# Side-chain replacements in a minibinder against a ricin B lectin domain

The target, a ricin B lectin domain-containing protein from Streptomyces, has the sequence: MKITSKVAALAAAGAALVLTTPGPSLAASSNFLVNEGGNQCLTIENASPDNGARAVQGPCVTSKSEWRFVKADEYNYRIVNVDNGKCLEIADSRKDNGAPAQQWTCVDGADTQLWDLWFSDGSGFVTNKNSDKNLEIENSSAKVGAKAQQWAYAGVTGQRWRPVMASE

The starting design, a 67-residue minibinder, has the sequence: MSPLELFVRRNIRGRTKEELVEKLKKNLRESGEEEKIEEDVKELEELWDEYAEKGLLDGKEFNEIRI

The two are predicted to dock like this:
């Protein structure tokens, strides 16, 4: 069982009632999140380690563009940056279109840091639990550094994401 | 798969056709995409009929990538 920590486990992980089978989560897989508008990775501006650093799109870079998906409830996950251990969130628990996506220290119970990861045939939506809005790259831009934000479903490629396994 | 079909698959579980249509309309209005409503509702209703015919309305049989 997970102790708010990590991660994965074996039945014999005593203290850890893992609910889990042996194998697939032993190494805590990480993923790139590739935006289908510009075919670039979700990352953090300037690779900053700081709270409030803005999520943007950019080159897919080991550790800095890698995210671990940590299950928090039946449908929702924390999206944790491998480089610094911070959680993807929508700033200030905002519920409006255009609210910035950013990283922040992971906070238990913070719905703005929880995301429904729904992928079908390798592509899908990343939807904020707090607002029910989709993570998107502004204007479906193809520019490096284009900013991530939330927006209501719009049927545009900037709201579609493809998880690509980065490491095991 | 189209963005609309993905939206339908994600949101169909536990909803009636009318509830799903209203969720789509609400989203398109909020996103500033009102001009898509007529065409997208028509496509949604066609997808609904297809899924009803195939026994897929409970949403349990859609492929999902486990994370």
């Amino acid at each position: 069982m997970k102790i708010t920590s990590k991660v994965a486990a074996l039945a014999a992980a005593g203290a850890a009632l893992v609910l889990t089978t042996p194998g697939p989560s032993l190494a805590a897989s990480s993923n790139f999140l590739v935006n289908e508008g510009g075919n670039q990775c979700l990352t953090i501006e300037n690779a900053s380690p700081d709270n409030g650093a803005r999520a943007v799109q950019g080159p897919c870079v080991t550790s800095k563009s890698e995210w671990r998906f940590v299950k928090a409830d039946e449908y929702n996950y924390r999206i944790v940056n491998v480089d610094n251990g911070k959680c993807l969130e929508i700033a200030d628990s905002r519920k409006d279109n255009g609210a910035p996506a950013q990283q922040w220290t992971c906070v238990d119970g913070a719905d703005t840091q929880l995301w429904d990861l729904w992928f079908s045939d390798g592509s899908g939506f990343v939807t904020n639990k707090n607002s029910d809005k989709n993570l998107e790259i502004e204007n479906s831009s193809a520019k490096v550094g284009a900013k991530a934000q939330q927006w209501a479903y719009a049927g545009v490629t900037g709201q579609r994401w493809r998880p690509v396994m980065a490491s095991e | 798969m189209s963005p609309l079909e993905l939206f339908v698959r994600r949101n169909i579980r536990g909803r009636t056709k009318e509830e799903l249509v209203e969720k789509l309309k609400k989203n398109l209005r909020e996103s500033g995409e009102e001009e898509k409503i007529e065409e997208d509702v028509k496509e949604l209703e066609e997808l609904w009929d297809e899924y009803a015919e195939k026994g897929l309305l409970d949403g349990k049989e859609f492929n999902e990538i486990r994370i």

The site includes the target's strand residues Asp116 to Ser120, Phe125, Thr127 and Asp132, and a loop running from Ala152 to Val156. The binder's first helix lies against both regions, its second and third helices meet the loop, and its C-terminal end reaches Trp118 and Phe119. All structures, and the effects of all replacements, are inferred by computation rather than measured.

## 1. Phe7→Ile

After Phe7→Ile, the predicted affinity for the target is about the same. Both side chains pack against target Tyr153 from the first helix, so an aromatic ring appears dispensable here. Binder Leu4 and Asn27 lose their hydrogen bonds to Tyr153, while Pro3 and Leu6 gain packing. The starting sequence remains the working design.

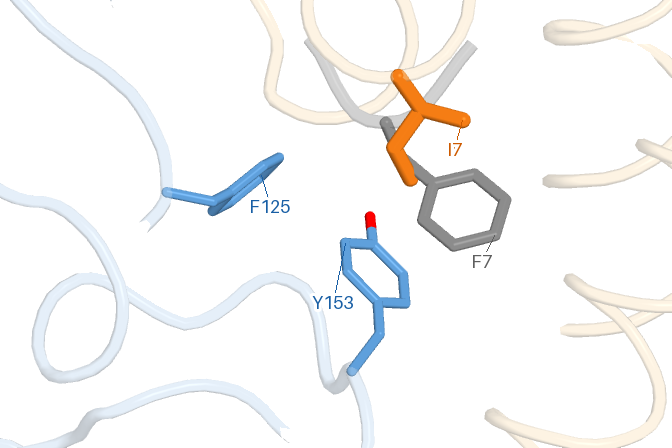
Phe7→Ile beside target Phe125 and Tyr153, with the old side chain gray, the new one orange and target residues blue. In every panel, a dashed line is a polar contact in that particular model; the discussion ignores those that don't recur across predictions.

## 2. Phe7→Leu

From what the model says, Phe7→Leu likely diminishes binding greatly, and it is dropped. The mutant cannot be placed on the target with confidence. Since isoleucine is tolerated against target Tyr153, hydrophobicity alone seems insufficient; side-chain shape may matter, but the contacts do not explain the difference.

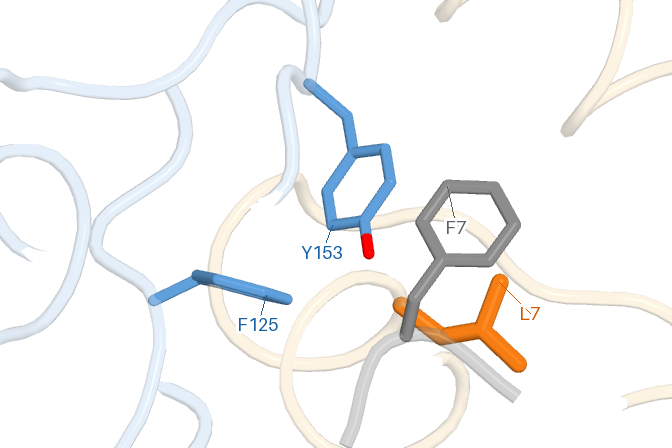
Phe7→Leu overlaid on the earlier pose, with target Phe125 and Tyr153.

## 3. Leu4→Tyr

After Leu4→Tyr, the binder is expected to hold the target far more loosely than the working design does, and leucine stays. Leu4, in the first helix, hydrogen-bonds to target Tyr153 through its backbone. Tyrosine could do likewise, yet no reliable pose emerges, perhaps because its ring disturbs this close approach.

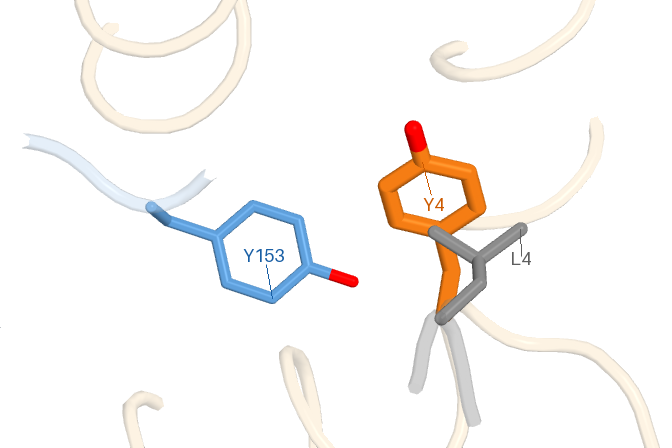
Leu4→Tyr next to target Tyr153.

## 4. Leu4→Ile/Arg10→Val/Leu24→Phe/Ser31→Trp

With Leu4→Ile/Arg10→Val/Leu24→Phe/Ser31→Trp, the modelled binder grips the target far worse, and the set is discarded. In the working design, Leu4, Leu24 and Ser31 all contact target Tyr153, while Arg10 forms a salt bridge with target Asp116. The mutant removes that charge and adds bulk beside the loop. Its placement is uncertain, and this result cannot apportion the loss.

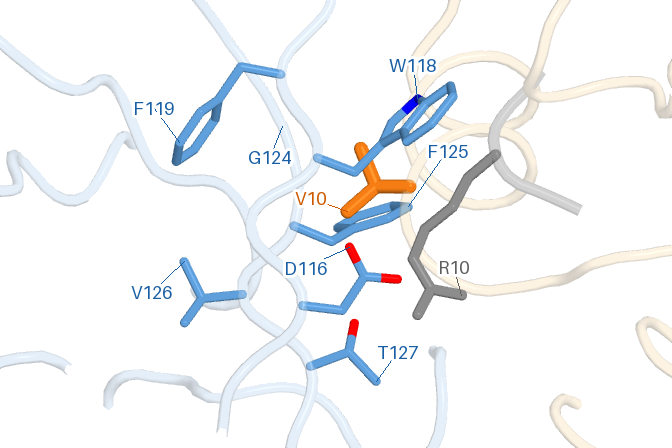
Arg10→Val overlaid on the earlier pose, near target Asp116, Trp118, Phe125 and Thr127.

## 5. Lys36→Trp

Per the model, Lys36→Trp probably leaves recognition of the target intact. Lys36, in the third helix, donates a hydrogen bond to the backbone of target Ala154, whereas tryptophan finds no lasting contact. That bond appears expendable, possibly offset by a new one from binder Ser31 to target Ala152. The working design is unchanged.

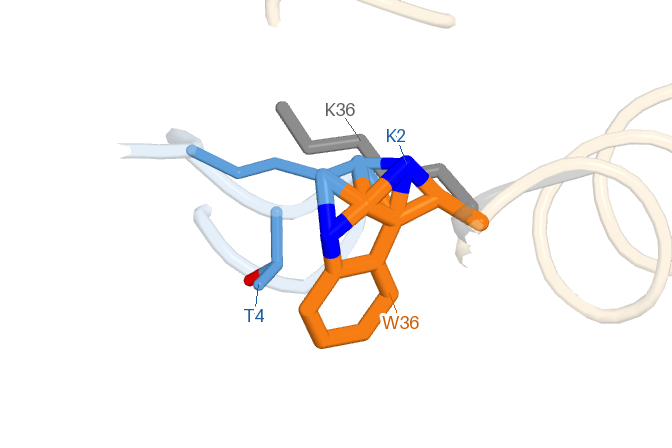
Lys36→Trp with target Lys2 and Thr4, the old binder overlaid on the new pose.

## 6. Glu30→Leu

After Glu30→Leu, the predicted affinity is much lower, and glutamate is retained. Glu30, in the second helix, bonds to target Asn97 through its backbone, which does not explain why the mutant lacks a well-defined pose. One possibility is that the acid complements nearby target Lys133, as leucine cannot.

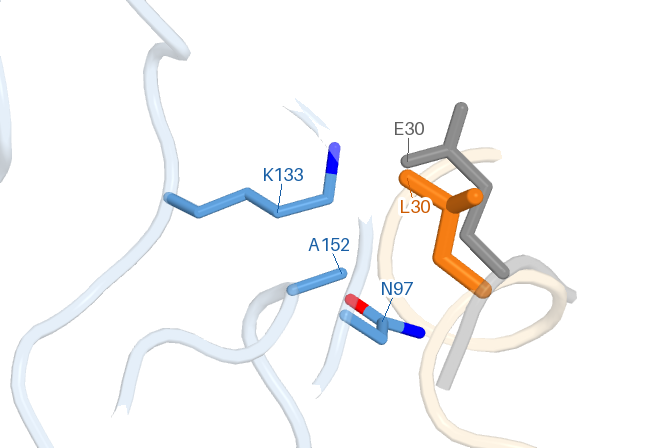
Glu30→Leu overlaid on the earlier pose, with target Asn97, Lys133 and Ala152.

## 7. Arg10→His

The model indicates that Arg10→His likely weakens binding severely, so it is set aside. From the first helix, Arg10 pairs with target Asp116, hydrogen-bonds to Thr127 and packs against Trp118, Phe125 and Thr127. Histidine is shorter and mostly neutral, so it presumably supplies neither the reach nor the charge, and no dependable complex is predicted.

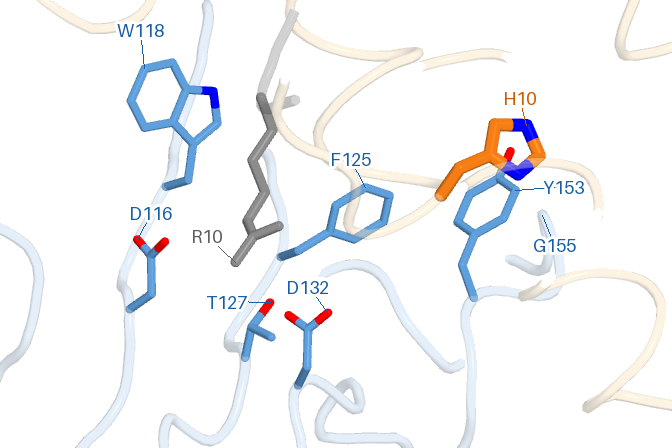
Arg10→His overlaid on the earlier pose, near target Asp116, Trp118, Thr127 and Asp132.

## 8. Ser31→Trp

After Ser31→Trp, the predicted hold on the target is far looser than the working design's, and serine stays. Ser31, at the end of the second helix, fits against target Ala152 and Ala154 and hydrogen-bonds with Trp151 and the Tyr153 backbone. A rigid indole probably cannot fit there, and the pose becomes unreliable. This replacement alone could account for mutant 4.

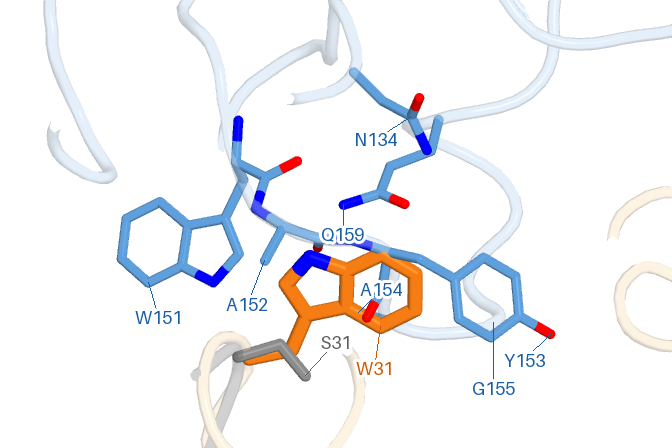
Ser31→Trp overlaid on the earlier pose, against target Trp151 to Gly155.

## 9. Ser31→Met

With Ser31→Met, the binder is predicted to grip the target about as well, and the working design stands. Methionine trades serine's hydrogen bonds for packing against target Trp151 and Ala152, and the pose shifts. Binder Arg13 gains a salt bridge to target Asp116 and Asn63 bonds to the target backbone, while Leu4 and Arg9 lose hydrogen bonds. A flexible side chain thus seems acceptable if the binder can move.

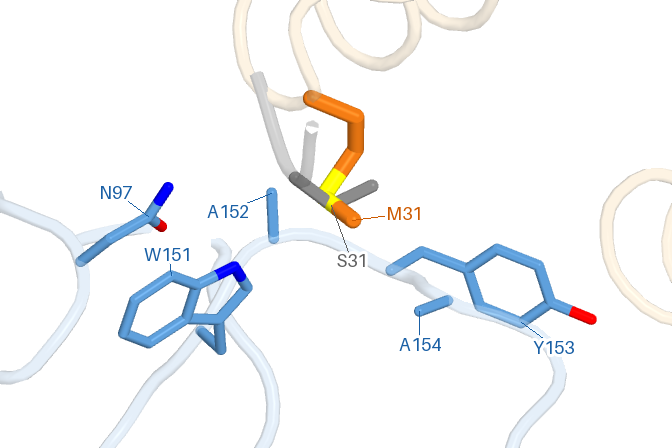
Ser31→Met beside target Trp151, Ala152, Tyr153 and Ala154.

## 10. Glu33→Asp

Per the model, Glu33→Asp probably makes no difference to recognition, and it is not adopted. Glu33, in the loop after the second helix, rests on target Ala154, which the shorter aspartate only grazes. Binder Lys36 also loses its bond to Ala154, suggesting that both contacts are peripheral.

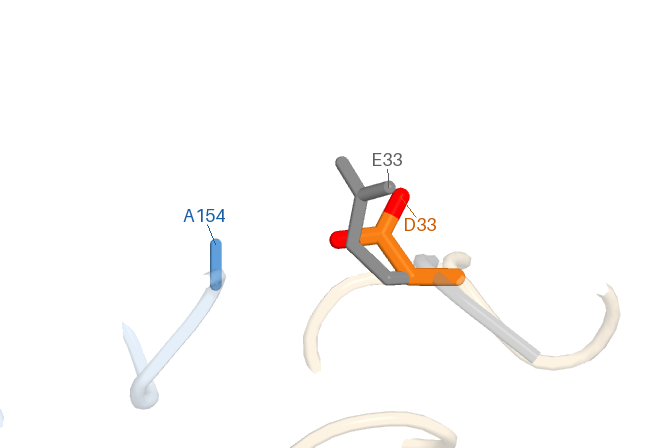
Glu33→Asp next to target Ala154.

## 11. Ser2→Pro

After Ser2→Pro, the computed affinity is essentially unchanged, as is the working design. Either residue, just ahead of the first helix, merely brushes target Arg160. Binder Phe62 and Ile65 gain packing on target Trp118 and Tyr77, respectively, while Lys36 loses its hydrogen bond, with no apparent net benefit.

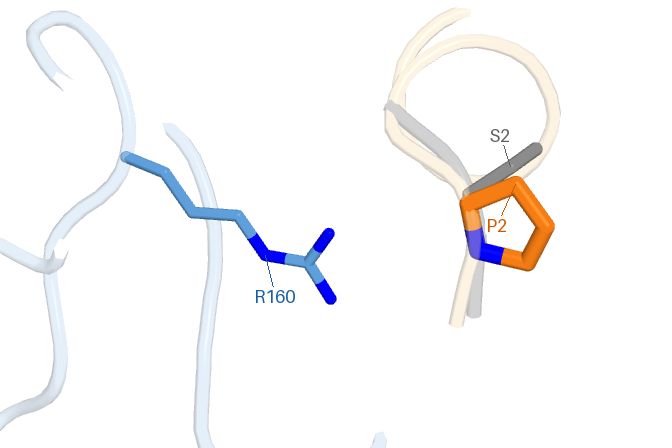
Ser2→Pro next to target Arg160.

## 12. Arg9→Leu

From what the model says, Arg9→Leu likely has no effect on binding, and arginine stays. This first-helix position exchanges a hydrogen bond to target Ser120 for nonpolar packing on Trp118, and binder Arg13 and Phe62 add contacts. Unlike its neighbour Arg10, Arg9 forms no salt bridge with the target, which may explain why its charge can be spared.

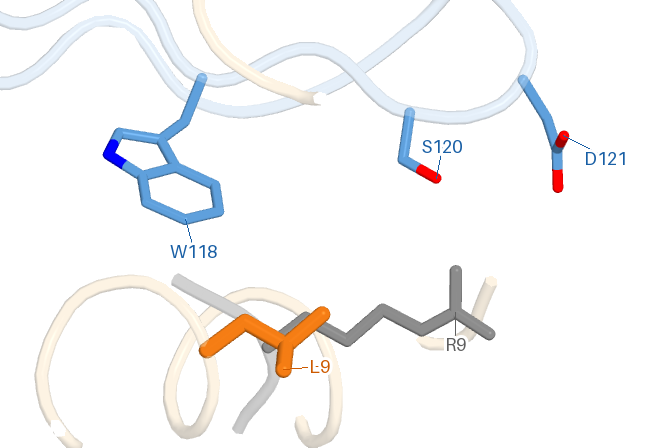
Arg9→Leu with target Trp118, Ser120 and Asp121.

## 13. Ile65→Asp

After Ile65→Asp, the binder is predicted to hold the target more tightly, and this mutant becomes the working design. Ile65, in the fourth helix, packs on target Phe119. Aspartate instead lies against Trp118 and Ser120 and forms a backbone-to-backbone hydrogen bond with Phe119, while binder Ile67 forms another with target Leu117. Binder Arg9 and Arg10 each lose a hydrogen bond. The gain plausibly comes from the tail aligning with the target strand, much as β-strands pair.

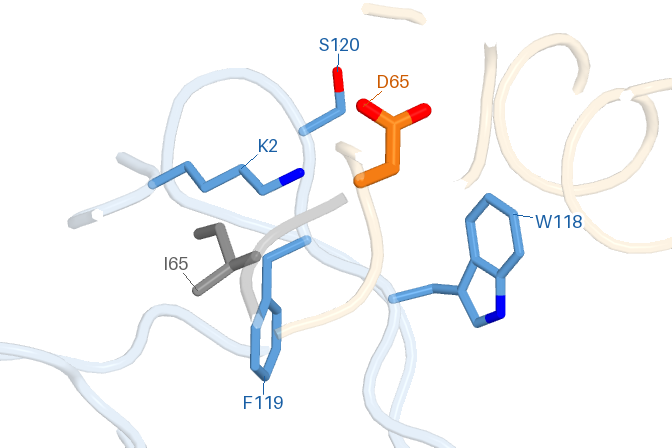
Ile65→Asp with target Trp118, Phe119 and Ser120, the old binder overlaid on the new pose.

## 14. Arg10→Val/Leu24→Met/Ser31→Ala/Arg66→Leu

With Arg10→Val/Leu24→Met/Ser31→Ala/Arg66→Leu, the predicted grip is far worse, and none of the four is kept. In the working design, Arg10 pairs with target Asp116 and Asp132, and Arg66, in the tail, also pairs with Asp116. Leu24 and Ser31 contact target Tyr153. Removing both positive charges is a plausible reason why no convincing pose remains, although no replacement is isolated here.

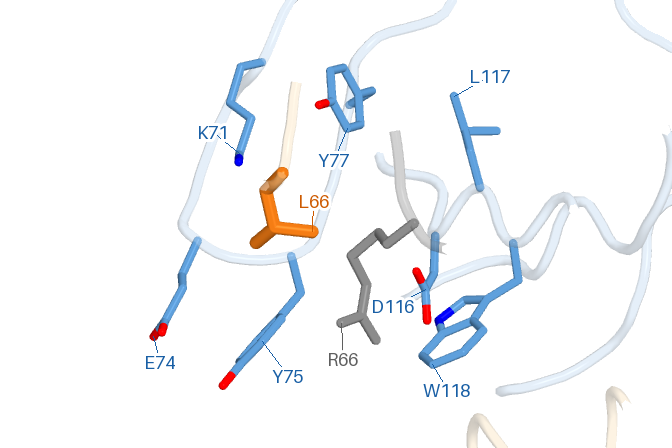
Arg66→Leu overlaid on the earlier pose, near target Tyr75, Asp116 and Trp118.

## 15. Pro3→Arg

Per the model, Pro3→Arg probably impairs recognition sharply, and it is rejected. Pro3, at the start of the first helix, packs on target Gly155. Arginine adds a hydrogen bond to the Gly155 backbone and packing on Val156 and Arg160, but brings its positive charge close to that of Arg160. Repulsion probably outweighs the extra contacts.

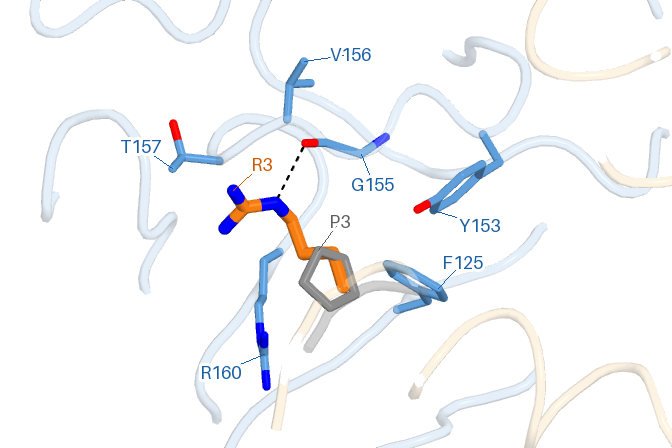
Pro3→Arg beside target Gly155, Val156 and Arg160.

## 16. Pro3→Ser

After Pro3→Ser, the predicted affinity is higher, and the replacement joins Asp65 in the working design. Serine keeps the contact with target Gly155, adds Phe125 and Tyr153, and hydrogen-bonds to Arg160. A small, neutral, polar residue seems able to engage Arg160 without the repulsion an arginine brings.

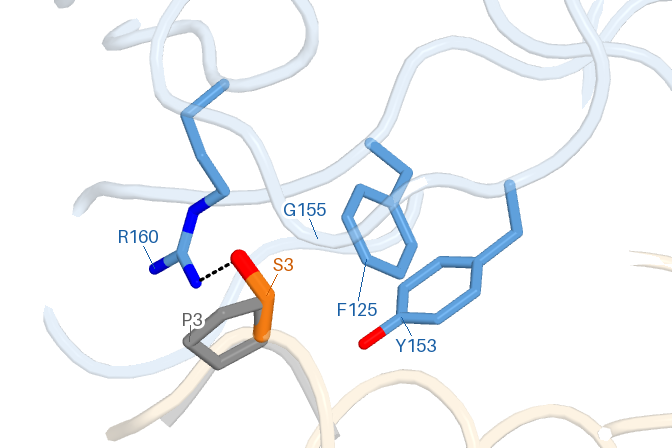
Pro3→Ser with target Phe125, Tyr153, Gly155 and Arg160.

## 17. Leu4→Val/Ser31→Ala/Phe62→Leu/Asn63→Glu

The model indicates that Leu4→Val/Ser31→Ala/Phe62→Leu/Asn63→Glu likely enhances binding, and all four are carried forward. Val4 keeps the backbone bond to target Tyr153, and binder Ser3 gains one. Ala31 gives up serine's bonds to the loop backbone but packs on target Ala152 and Ala154 and bonds to Trp151 through its own backbone. In the fourth helix, Leu62 skims target Trp118 as phenylalanine did, while Glu63 packs against it more fully than asparagine. No single replacement can be credited.

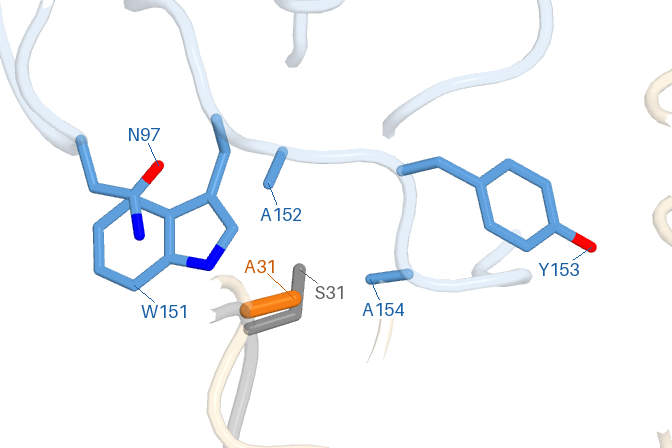
Ser31→Ala beside target Trp151, Ala152, Tyr153 and Ala154.

## The final design

Mutant 17 is the best design overall, with a confidently modelled interface and predicted binding far better than at the start. It carries Pro3→Ser/Leu4→Val/Ser31→Ala/Phe62→Leu/Asn63→Glu/Ile65→Asp, giving the sequence: MSSVELFVRRNIRGRTKEELVEKLKKNLREAGEEEKIEEDVKELEELWDEYAEKGLLDGKELEEDRI

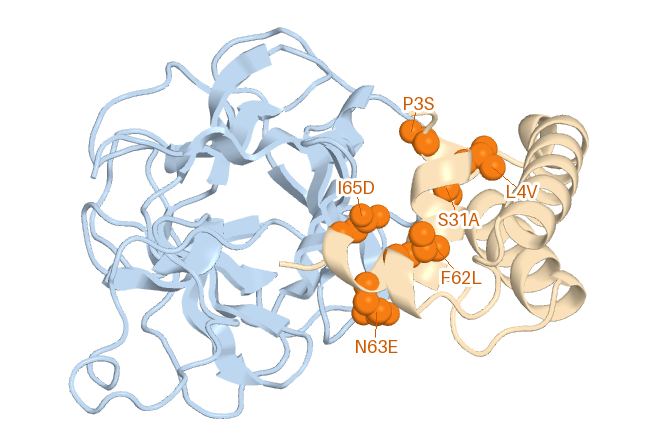
The final complex, with the target pale blue, the binder pale orange and side chains that differ from the start as orange spheres.

## What the target wants from a binder

The predictions favor a long, positive side chain at binder position 10, facing target Asp116 and Asp132, with Arg66 and Lys23 supplying further salt bridges. They also favor aspartate at position 65, where the tail pairs with the backbone of target Leu117 and Phe119 and Ile67 packs against Phe69 and Tyr77.

Target Tyr153 is surrounded by binder Phe7, Leu24, Asn27 and Leu28. Near it, the predictions favor compact residues: serine at position 3 to bond with target Arg160, valine or leucine at 4, and alanine or serine at 31. Glu30, which pairs with target Lys133 in the final model, is best retained.

The replacements to avoid, on these predictions, are a positive charge at position 3, large rings at 4 or 31, leucine at 7 or 30, and loss of Arg10. Binder positions 2, 9, 33 and 36 each tolerate the replacement tried, without predicted gain.